The starting design is a 124-residue nanobody set against a largely helical face of its target, small ribosomal subunit protein bS20c from Pyropia yezoensis.

Target sequence: MAKNLSAIKRIKTSERNRLINRKYKSVVKTLTKRCLLNIDNLESDNFNDVQSSISQVYSKIDKAVKKGAFHPNTGARKKARLARALSFAQKNRID

Starting binder: EVQVVESGGGLVQPGGSLRLSCAASGFGDSFSYISVAWYRQAPGNQHERVANIRSLGVTIYRDSVKGRFTISRDNAKNTGYLQMNSLKSEDTAVYYCATLGVVDLDEYEPSIYWGQGTQVTVSS

Backbone model:
């Protein structure tokens, strides 16, 4: 039995959404790893670069939420935890 | 389960050497993103930081051990090291390894994980 055009369209839409979600989740994970590395190596002369790295992750999280790859609550939690990671590094950087 | 275990302590004569190891298990890939530090505590004293190595290899030493101690790490083995040379009686203490940073890359929660300590005794 050939599938009707409506069922075929729904299957293609579902597969596209799954691929988009995977791409956004993968990019957020990659940017987060780079950001955490920068946070761990925070120094007095690179704070602006570290903040820029955090902003890049925040932007990608917001896009991922807009595309439905993350629930808004998940996006907000990820941002808050990243901010805590920076605060932790600042507190524990004292020589 | 995340664990930090020190080894390599012992009794040594003044001027001798010891190499301490800090084995981190349960960290997976996250070990490459965190700092490793060595602390020590002698009886009756507060603990003090001896050395710190960041994830990209920048090292910081307590002045009293500079030139005698070398901190290093092997990210492939999830292990940190403290090479202690020219040991003095003042170096006698329990040595603790600590990891500082985010271990769970999905949750981003920063933590400090401590080992149980390894005794270093410098005595003639």
């Amino acid at each position: 039995m050939a599938k009707n055009l409506s069922a075929i369209k729904r299957i293609k839409t579902s597969e596209r959404n799954r691929l988009i979600n995977r791409k956004y989740k993968s990019v957020v994970k990659t940017l987060t790893k780079r950001c955490l590395l920068n946070i761990d190596n925070l120094e007095s002369d690179n704070f602006n670069d570290v903040q820029s790295s955090i902003s890049q992750v925040y932007s990608k999280i917001d896009k991922a939420v807009k595309k439905g790859a993350f629930h808004p609550n998940t996006g907000a939690r990820k941002k808050a935890r990243l901010a805590r990671a920076l605060s932790f590094a600042q507190k524990n950087r004292i020589d | 389960e995340v664990q930090v275990v020190e080894s390599g302590g012992g009794l040594v004569q003044p001027g001798g050497s010891l190499r301490l190891s800090c084995a981190a298990s349960g960290f997976g890939d996250s070990f490459s993103y965190i700092s490793v530090a060595w602390y020590r505590q002698a009886p009756g004293n507060q603990h003090e930081r001896v050395a710190n190595i960041r994830s990209l290899g920048v090292t910081i030493y307590r002045d009293s051990v500079k030139g005698r101690f070398t901190i290093s790490r092997d990210n492939a083995k999830n292990t940190g090291y403290l090479q202690m040379n020219s040991l003095k009686s003042e170096d006698t203490a329990v040595y603790y390894c600590a990891t500082l940073g985010v271990v769970d890359l999905d949750e981003y929660e920063p933590s400090i994980y401590w080992g149980q300590g390894t005794q270093v005794t410098v005595s003639s």

All structures and outcomes here are computational predictions about the interface, not measurements. Residues are numbered sequentially along each chain, without an antibody numbering scheme.

The binder's CDR1 and CDR2 loops gather around target Leu37, Asp40 and Asn41. CDR3 lies across target Leu36, Ala85 and Phe88 and reaches the basic Arg77, Arg81 and Arg84. Each round edits the best design so far, called the template.

## Round 1: L56E

Binder Leu56, in CDR2, rests against target Leu37 and Asn41, and its backbone hydrogen-bonds to Asn41. With L56E installed, the design is predicted to be a far inferior binder, and the template stands.

The variant cannot be placed reliably on the target. A charged carboxylate is probably a poor substitute for leucine beside a nonpolar side chain.

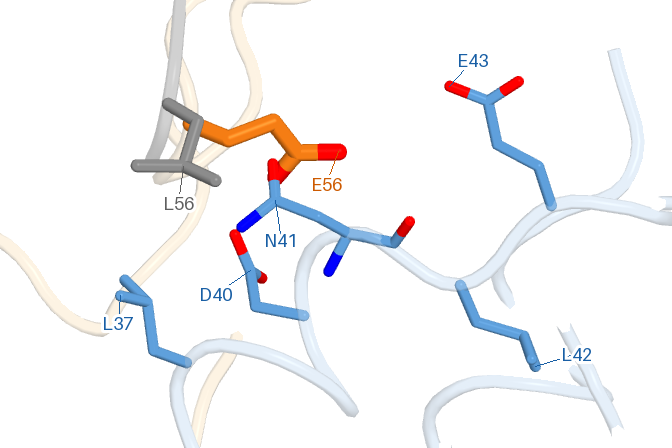
L56E laid onto the template's pose near target Leu37 and Asn41, with the old side chain gray, the new one orange and target residues blue. In every panel, a dashed line is a polar contact in that particular model; the text follows the consensus of the predictions, so the two can differ.

## Round 2: R54H, E107G, Y108F

Binder Arg54 lies against target Asn41 and hydrogen-bonds to the Leu42 backbone. Binder Glu107 forms salt bridges with target Arg77 and Arg81, while binder Tyr108 hydrogen-bonds to target Thr32 and touches Lys78 and Arg81. What follows from R54H, E107G and Y108F is severe impairment of predicted binding, and the edits are dropped.

No dependable pose emerges. Each edit alters a polar group, and this round cannot separate their effects.

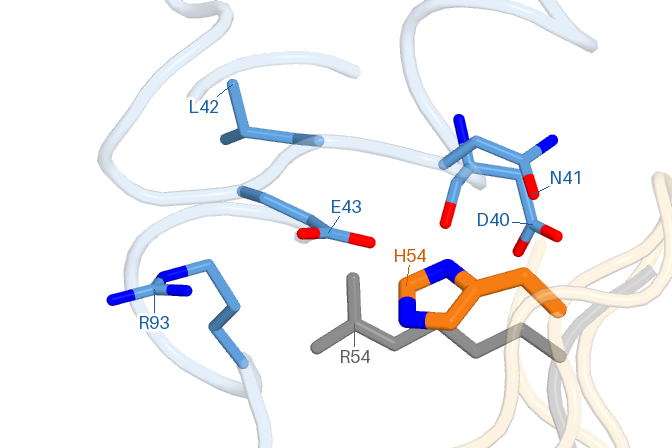
R54H with target Asp40, Asn41, Leu42, Glu43 and Arg93.

## Round 3: L56S, Y108Q, P110Q

These edits replace binder Leu56, beside target Leu37; binder Tyr108, beside target Thr32; and binder Pro110, which sits on target Ala85 and Phe88. So edited, the binder is expected to hold the target far less avidly, and the template is unchanged.

Its placement is uncertain. Trading nonpolar and aromatic surface for polar groups plausibly weakens packing in both loops.

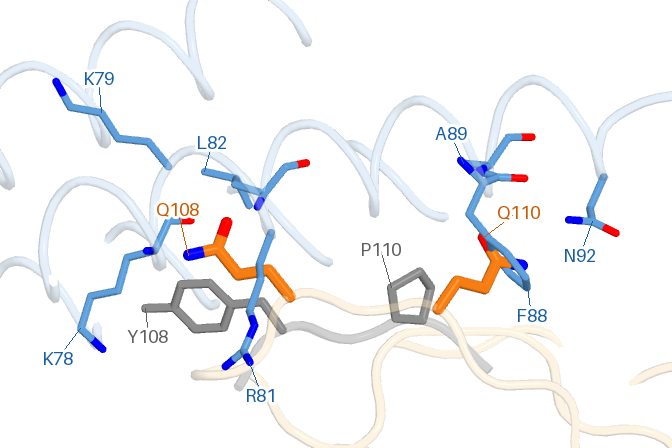
Y108Q and P110Q laid onto the template's pose, near target Lys78, Arg81 and Phe88.

## Round 4: R54H

R54H now comes alone. Besides its contacts with target Asn41 and Leu42, binder Arg54 sits near the like charge of target Arg93. For this edit, binding is expected to fall steeply, so arginine stays.

Binder His54 hydrogen-bonds to target Glu43 and the Asp40 backbone, and touches Asn41 and Arg93. However, the bond to Leu42 disappears, as does the packing of binder Ser55 against target Asp40. Arginine's reach and charge may matter more than the nearby repulsion, and this edit alone could account for round 2.

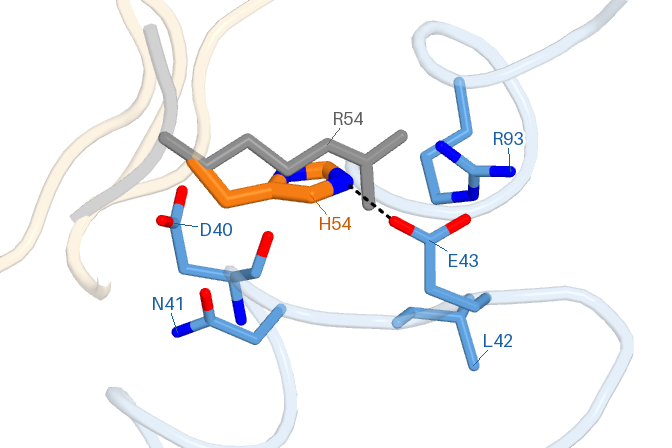
R54H among target Asp40, Asn41, Leu42, Glu43 and Arg93.

## Round 5: E107W

E107W puts an indole in place of the binder glutamate paired with target Arg77 and Arg81. The predicted binding call is essentially no change, and the edit is not kept.

Binder Trp107 only grazes target Arg81. The salt bridges appear dispensable, perhaps because water competes well for these charges.

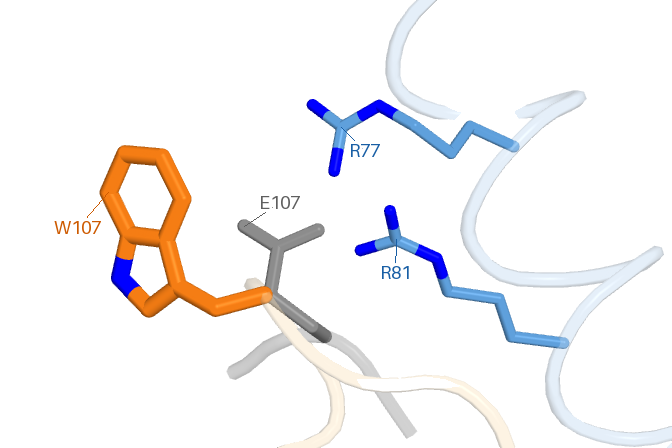
E107W beside target Arg77 and Arg81.

## Round 6: S32T, I60L, E107K

Binder Ser32 brushes target Leu37, binder Ile60 has no lasting contact, and binder Glu107 holds its salt bridges. The computed verdict on the combined edits is stabilizing for binding, and this variant becomes the template.

Binder Leu60 settles against target Ile94 and Asp95. Binder Arg49 and Asn52 also meet Ile94, and binder Arg54 hydrogen-bonds to its backbone. The binder's new Thr32 and Lys107 make only glancing contacts. A better grip on the target's C-terminal tail is the likely reason, though no edit is isolated.

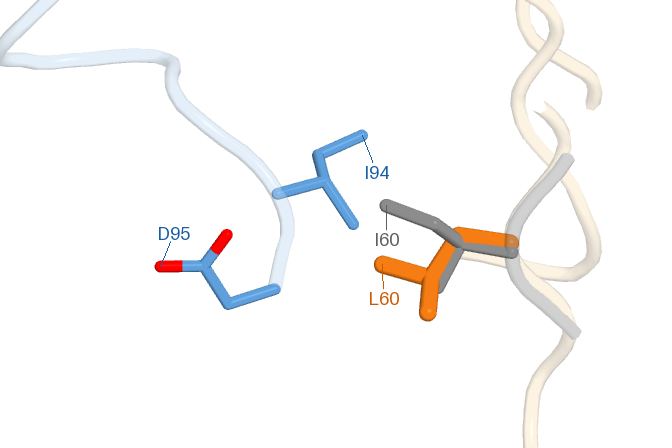
I60L with target Ile94 and Asp95.

## Round 7: N52F, S55H, P110F

Binder Asn52 touches target Ile94, binder Ser55 hydrogen-bonds to target Asp40 and Asn41, and binder Pro110 lies on target Arg84, Ala85 and Phe88. With all three replaced, the model predicts a much poorer binder, and the template holds.

No trustworthy pose is found. Bulky rings may not fit where compact residues sit close to the target.

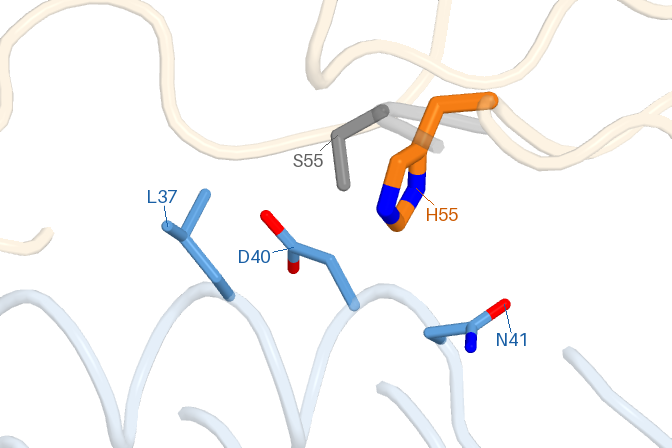
S55H near target Leu37, Asp40 and Asn41.

## Round 8: Y33W

Binder Tyr33, in CDR1, leans on target Lys33 and Leu37. Changing it by Y33W has about no net effect on predicted binding, and the edit is set aside.

Binder Trp33 also reaches target Leu36, while binder Leu105 changes partners and binder Arg54 loses its bond to target Ile94. Gains and losses may cancel.

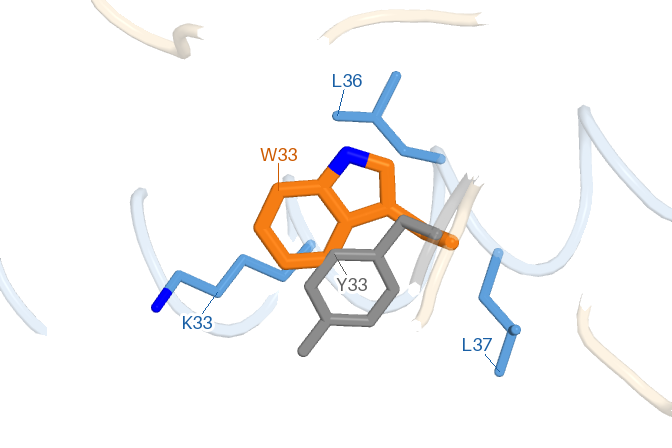
Y33W with target Lys33, Leu36 and Leu37.

## Round 9: L100P

Binder Leu100, early in CDR3, presses against target Phe88 and Asn92. With L100P, the prediction is for much less avid binding, so leucine remains.

Binder Pro100 scarcely reaches Phe88, and the bond from binder Arg54 to target Ile94 is lost. Proline probably both removes hydrophobic cover and constrains the base of the loop.

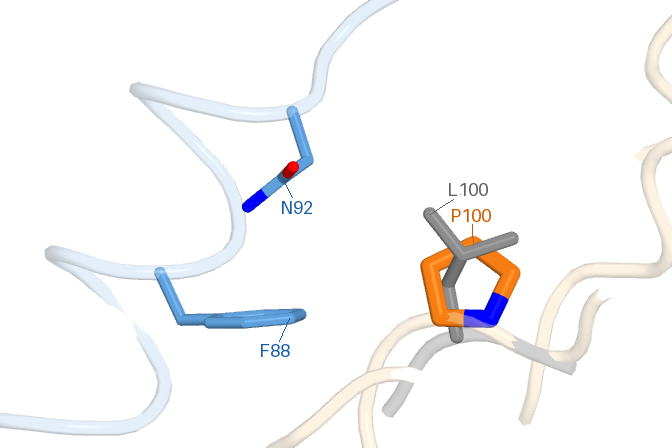
L100P beside target Phe88 and Asn92.

## Round 10: Y33V

Y33V puts a small branched side chain where binder Tyr33 meets target Lys33 and Leu37. The model expects binding to rise, and the variant becomes the template.

Binder Val33 keeps both contacts and adds target Leu36. Tryptophan also reaches Leu36 without benefit, so that contact is an incomplete explanation. Valine may fit the helix with less disturbance to its neighbors.

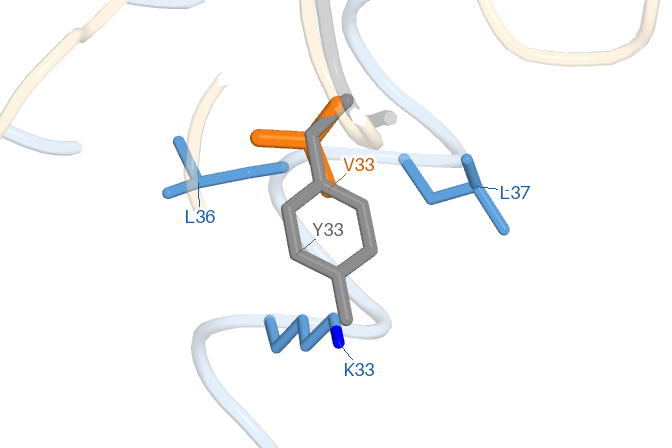
Y33V with target Lys33, Leu36 and Leu37.

## Round 11: N52S, L56Y, L60E

Binder Asn52 and Leu60 both touch target Ile94, with Leu60 also on target Asp95, while binder Leu56 covers target Leu37 and Asn41. The computed call for these edits is a loss of binding, and none is kept.

Binder Tyr56 preserves leucine's contacts and adds a hydrogen bond to target Asn38, but binder Ser52 and Glu60 have no lasting hold on the target. Releasing the tail is a plausible cause, with Glu60 perhaps repelled by Asp95. Some CDR3 packing also disappears.

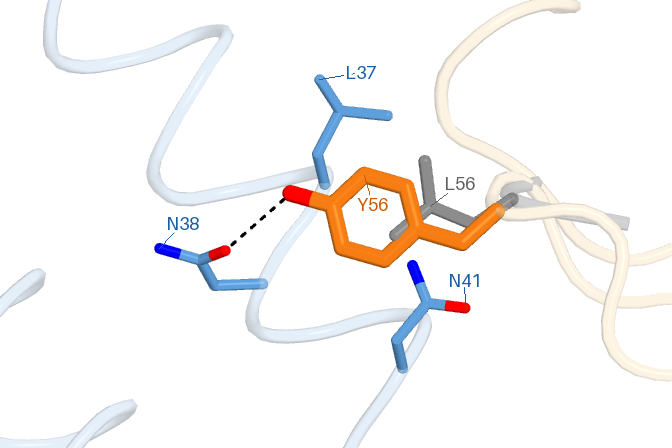
L56Y with target Leu37, Asn38 and Asn41.

## Round 12: V33F

V33F returns a ring to the position where binder Val33 touches target Lys33, Leu36 and Leu37. The modelled verdict is destabilizing for binding, and valine stays.

Like tyrosine, binder Phe33 misses Leu36, and binder Pro110 also parts from target Arg84. A compact side chain seems to suit this site better than any ring tried.

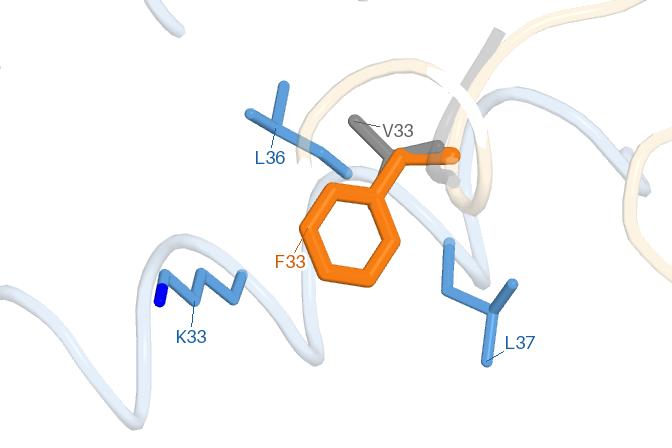
V33F with target Lys33, Leu36 and Leu37.

## Round 13: V102Y

Binder Val102, in CDR3, sits against target Leu36. With V102Y in place, the design is predicted to be a far weaker binder, and it is discarded.

Binder Tyr102 touches target Leu36, Ile39, Asp40, Ala85 and Phe88, so the contacts alone do not explain the result. The ring may crowd the space between the helices or bury its hydroxyl unfavorably.

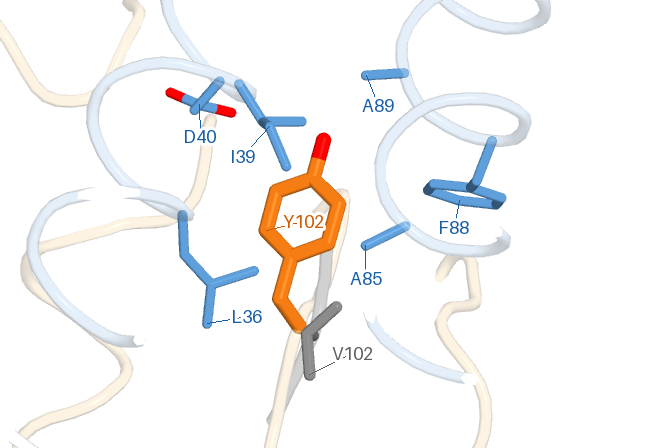
V102Y among target Leu36, Ile39, Asp40, Ala85 and Phe88.

## Round 14: T32N, A37E, S55G

Binder Thr32 skims target Lys33 and Leu37, binder Ala37 just reaches target Ile94, and binder Ser55 hydrogen-bonds to target Asp40 and Asn41. The predicted consequence of editing all three is heavily impaired binding, and the template is retained.

Binder Gly55 keeps only the backbone bond to Asp40, and binder Leu56 loses its bond to Asn41. Binder Asn32 stays peripheral and Glu37 finds no steady partner, while binder Arg49 and Asn52 leave target Ile94. New hydrogen bonds elsewhere apparently cannot offset the weakened polar network and tail packing.

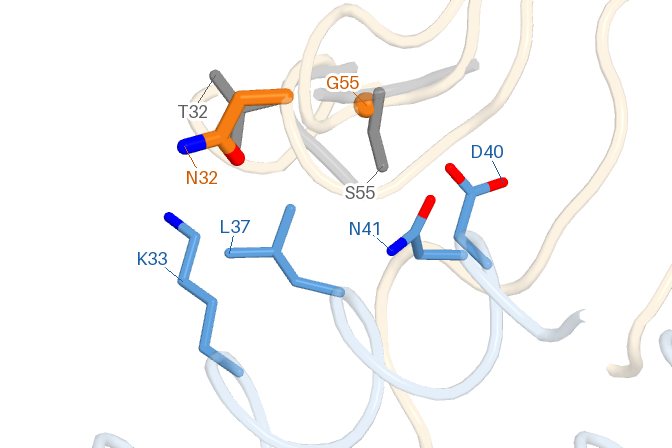
S55G and T32N with target Lys33, Leu37, Asp40 and Asn41.

## Round 15: G101L

Binder Gly101 makes only faint contact with target Phe88. With G101L, the binder is expected to bind far less avidly, so glycine is kept.

The variant has no reliable placement. The loop may need glycine's backbone freedom, or may lack room for a side chain.

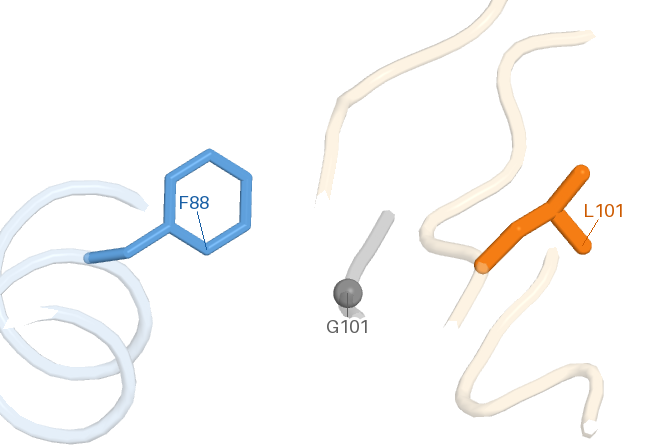
G101L laid onto the template's pose beside target Phe88.

## Round 16: A37I, V102T, Y108L

Binder Ala37 lightly touches target Ile94, binder Val102 rests on target Leu36, and in this template binder Tyr108 merely brushes target Arg81. For these edits, the model expects binding to fall, and they are not adopted.

Binder Ile37 meets Ile94, binder Thr102 stays on Leu36, and binder Leu108 lies against target Thr32, Lys78 and Arg81. Meanwhile binder Leu105 gives up target Arg81, and binder Asp106 loses its salt bridge to target Lys78. The cost may come from this CDR3 rearrangement or from placing a hydroxyl beside Leu36.

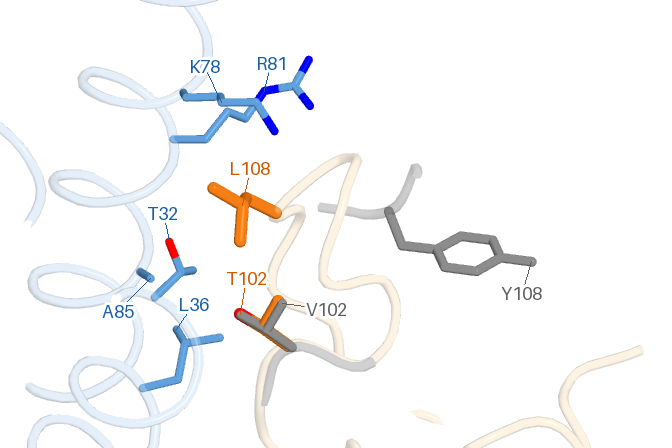
Y108L and V102T, with the template laid onto the new pose, near target Thr32, Leu36, Lys78 and Arg81.

## The resulting design

The best design is the template from round 10. It carries S32T, Y33V, I60L and E107K, has a confidently modelled interface, and is predicted to bind better than the start.

Final binder: EVQVVESGGGLVQPGGSLRLSCAASGFGDSFTVISVAWYRQAPGNQHERVANIRSLGVTLYRDSVKGRFTISRDNAKNTGYLQMNSLKSEDTAVYYCATLGVVDLDKYEPSIYWGQGTQVTVSS

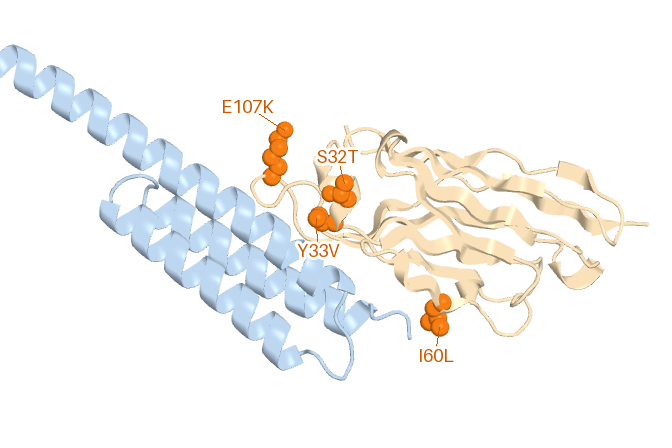
The whole final complex, with the target pale blue, the binder pale orange and side chains that differ from the start as orange spheres.

## What this target wants

The predictions favor a polar anchor with closely fitted nonpolar contacts around it. The anchor joins binder Ser35 and Ser55 to target Asp40, and binder Ser55 and the Leu56 backbone to target Asn41. Binder position 54 favors a long, positive arginine, which in the final design bonds to the target's Leu42 backbone and pairs with its Glu43 and Asp95.

Around target Leu36 and Leu37, the favored binder residues are compact valines at 33 and 102 and leucine at 56. Target Phe88 is covered by binder Leu100, Pro110 and Ile112, with glycine preferred at 101. The target's tail appears to suit binder Leu60, supported by Arg49 and Asn52. The target's basic Lys78, Arg81 and Arg84 are met by acidic binder Asp106 and Glu109, both untested by edits, whereas binder position 107 tolerates very different side chains.

On the binder, the predictions disfavor glutamate at 56, histidine at 54, proline at 100, and added bulk at 101 or 102. Less certainly, because those edits come in groups, they also disfavor replacing Asn52, Ser55 or Pro110, or putting an acid at 60.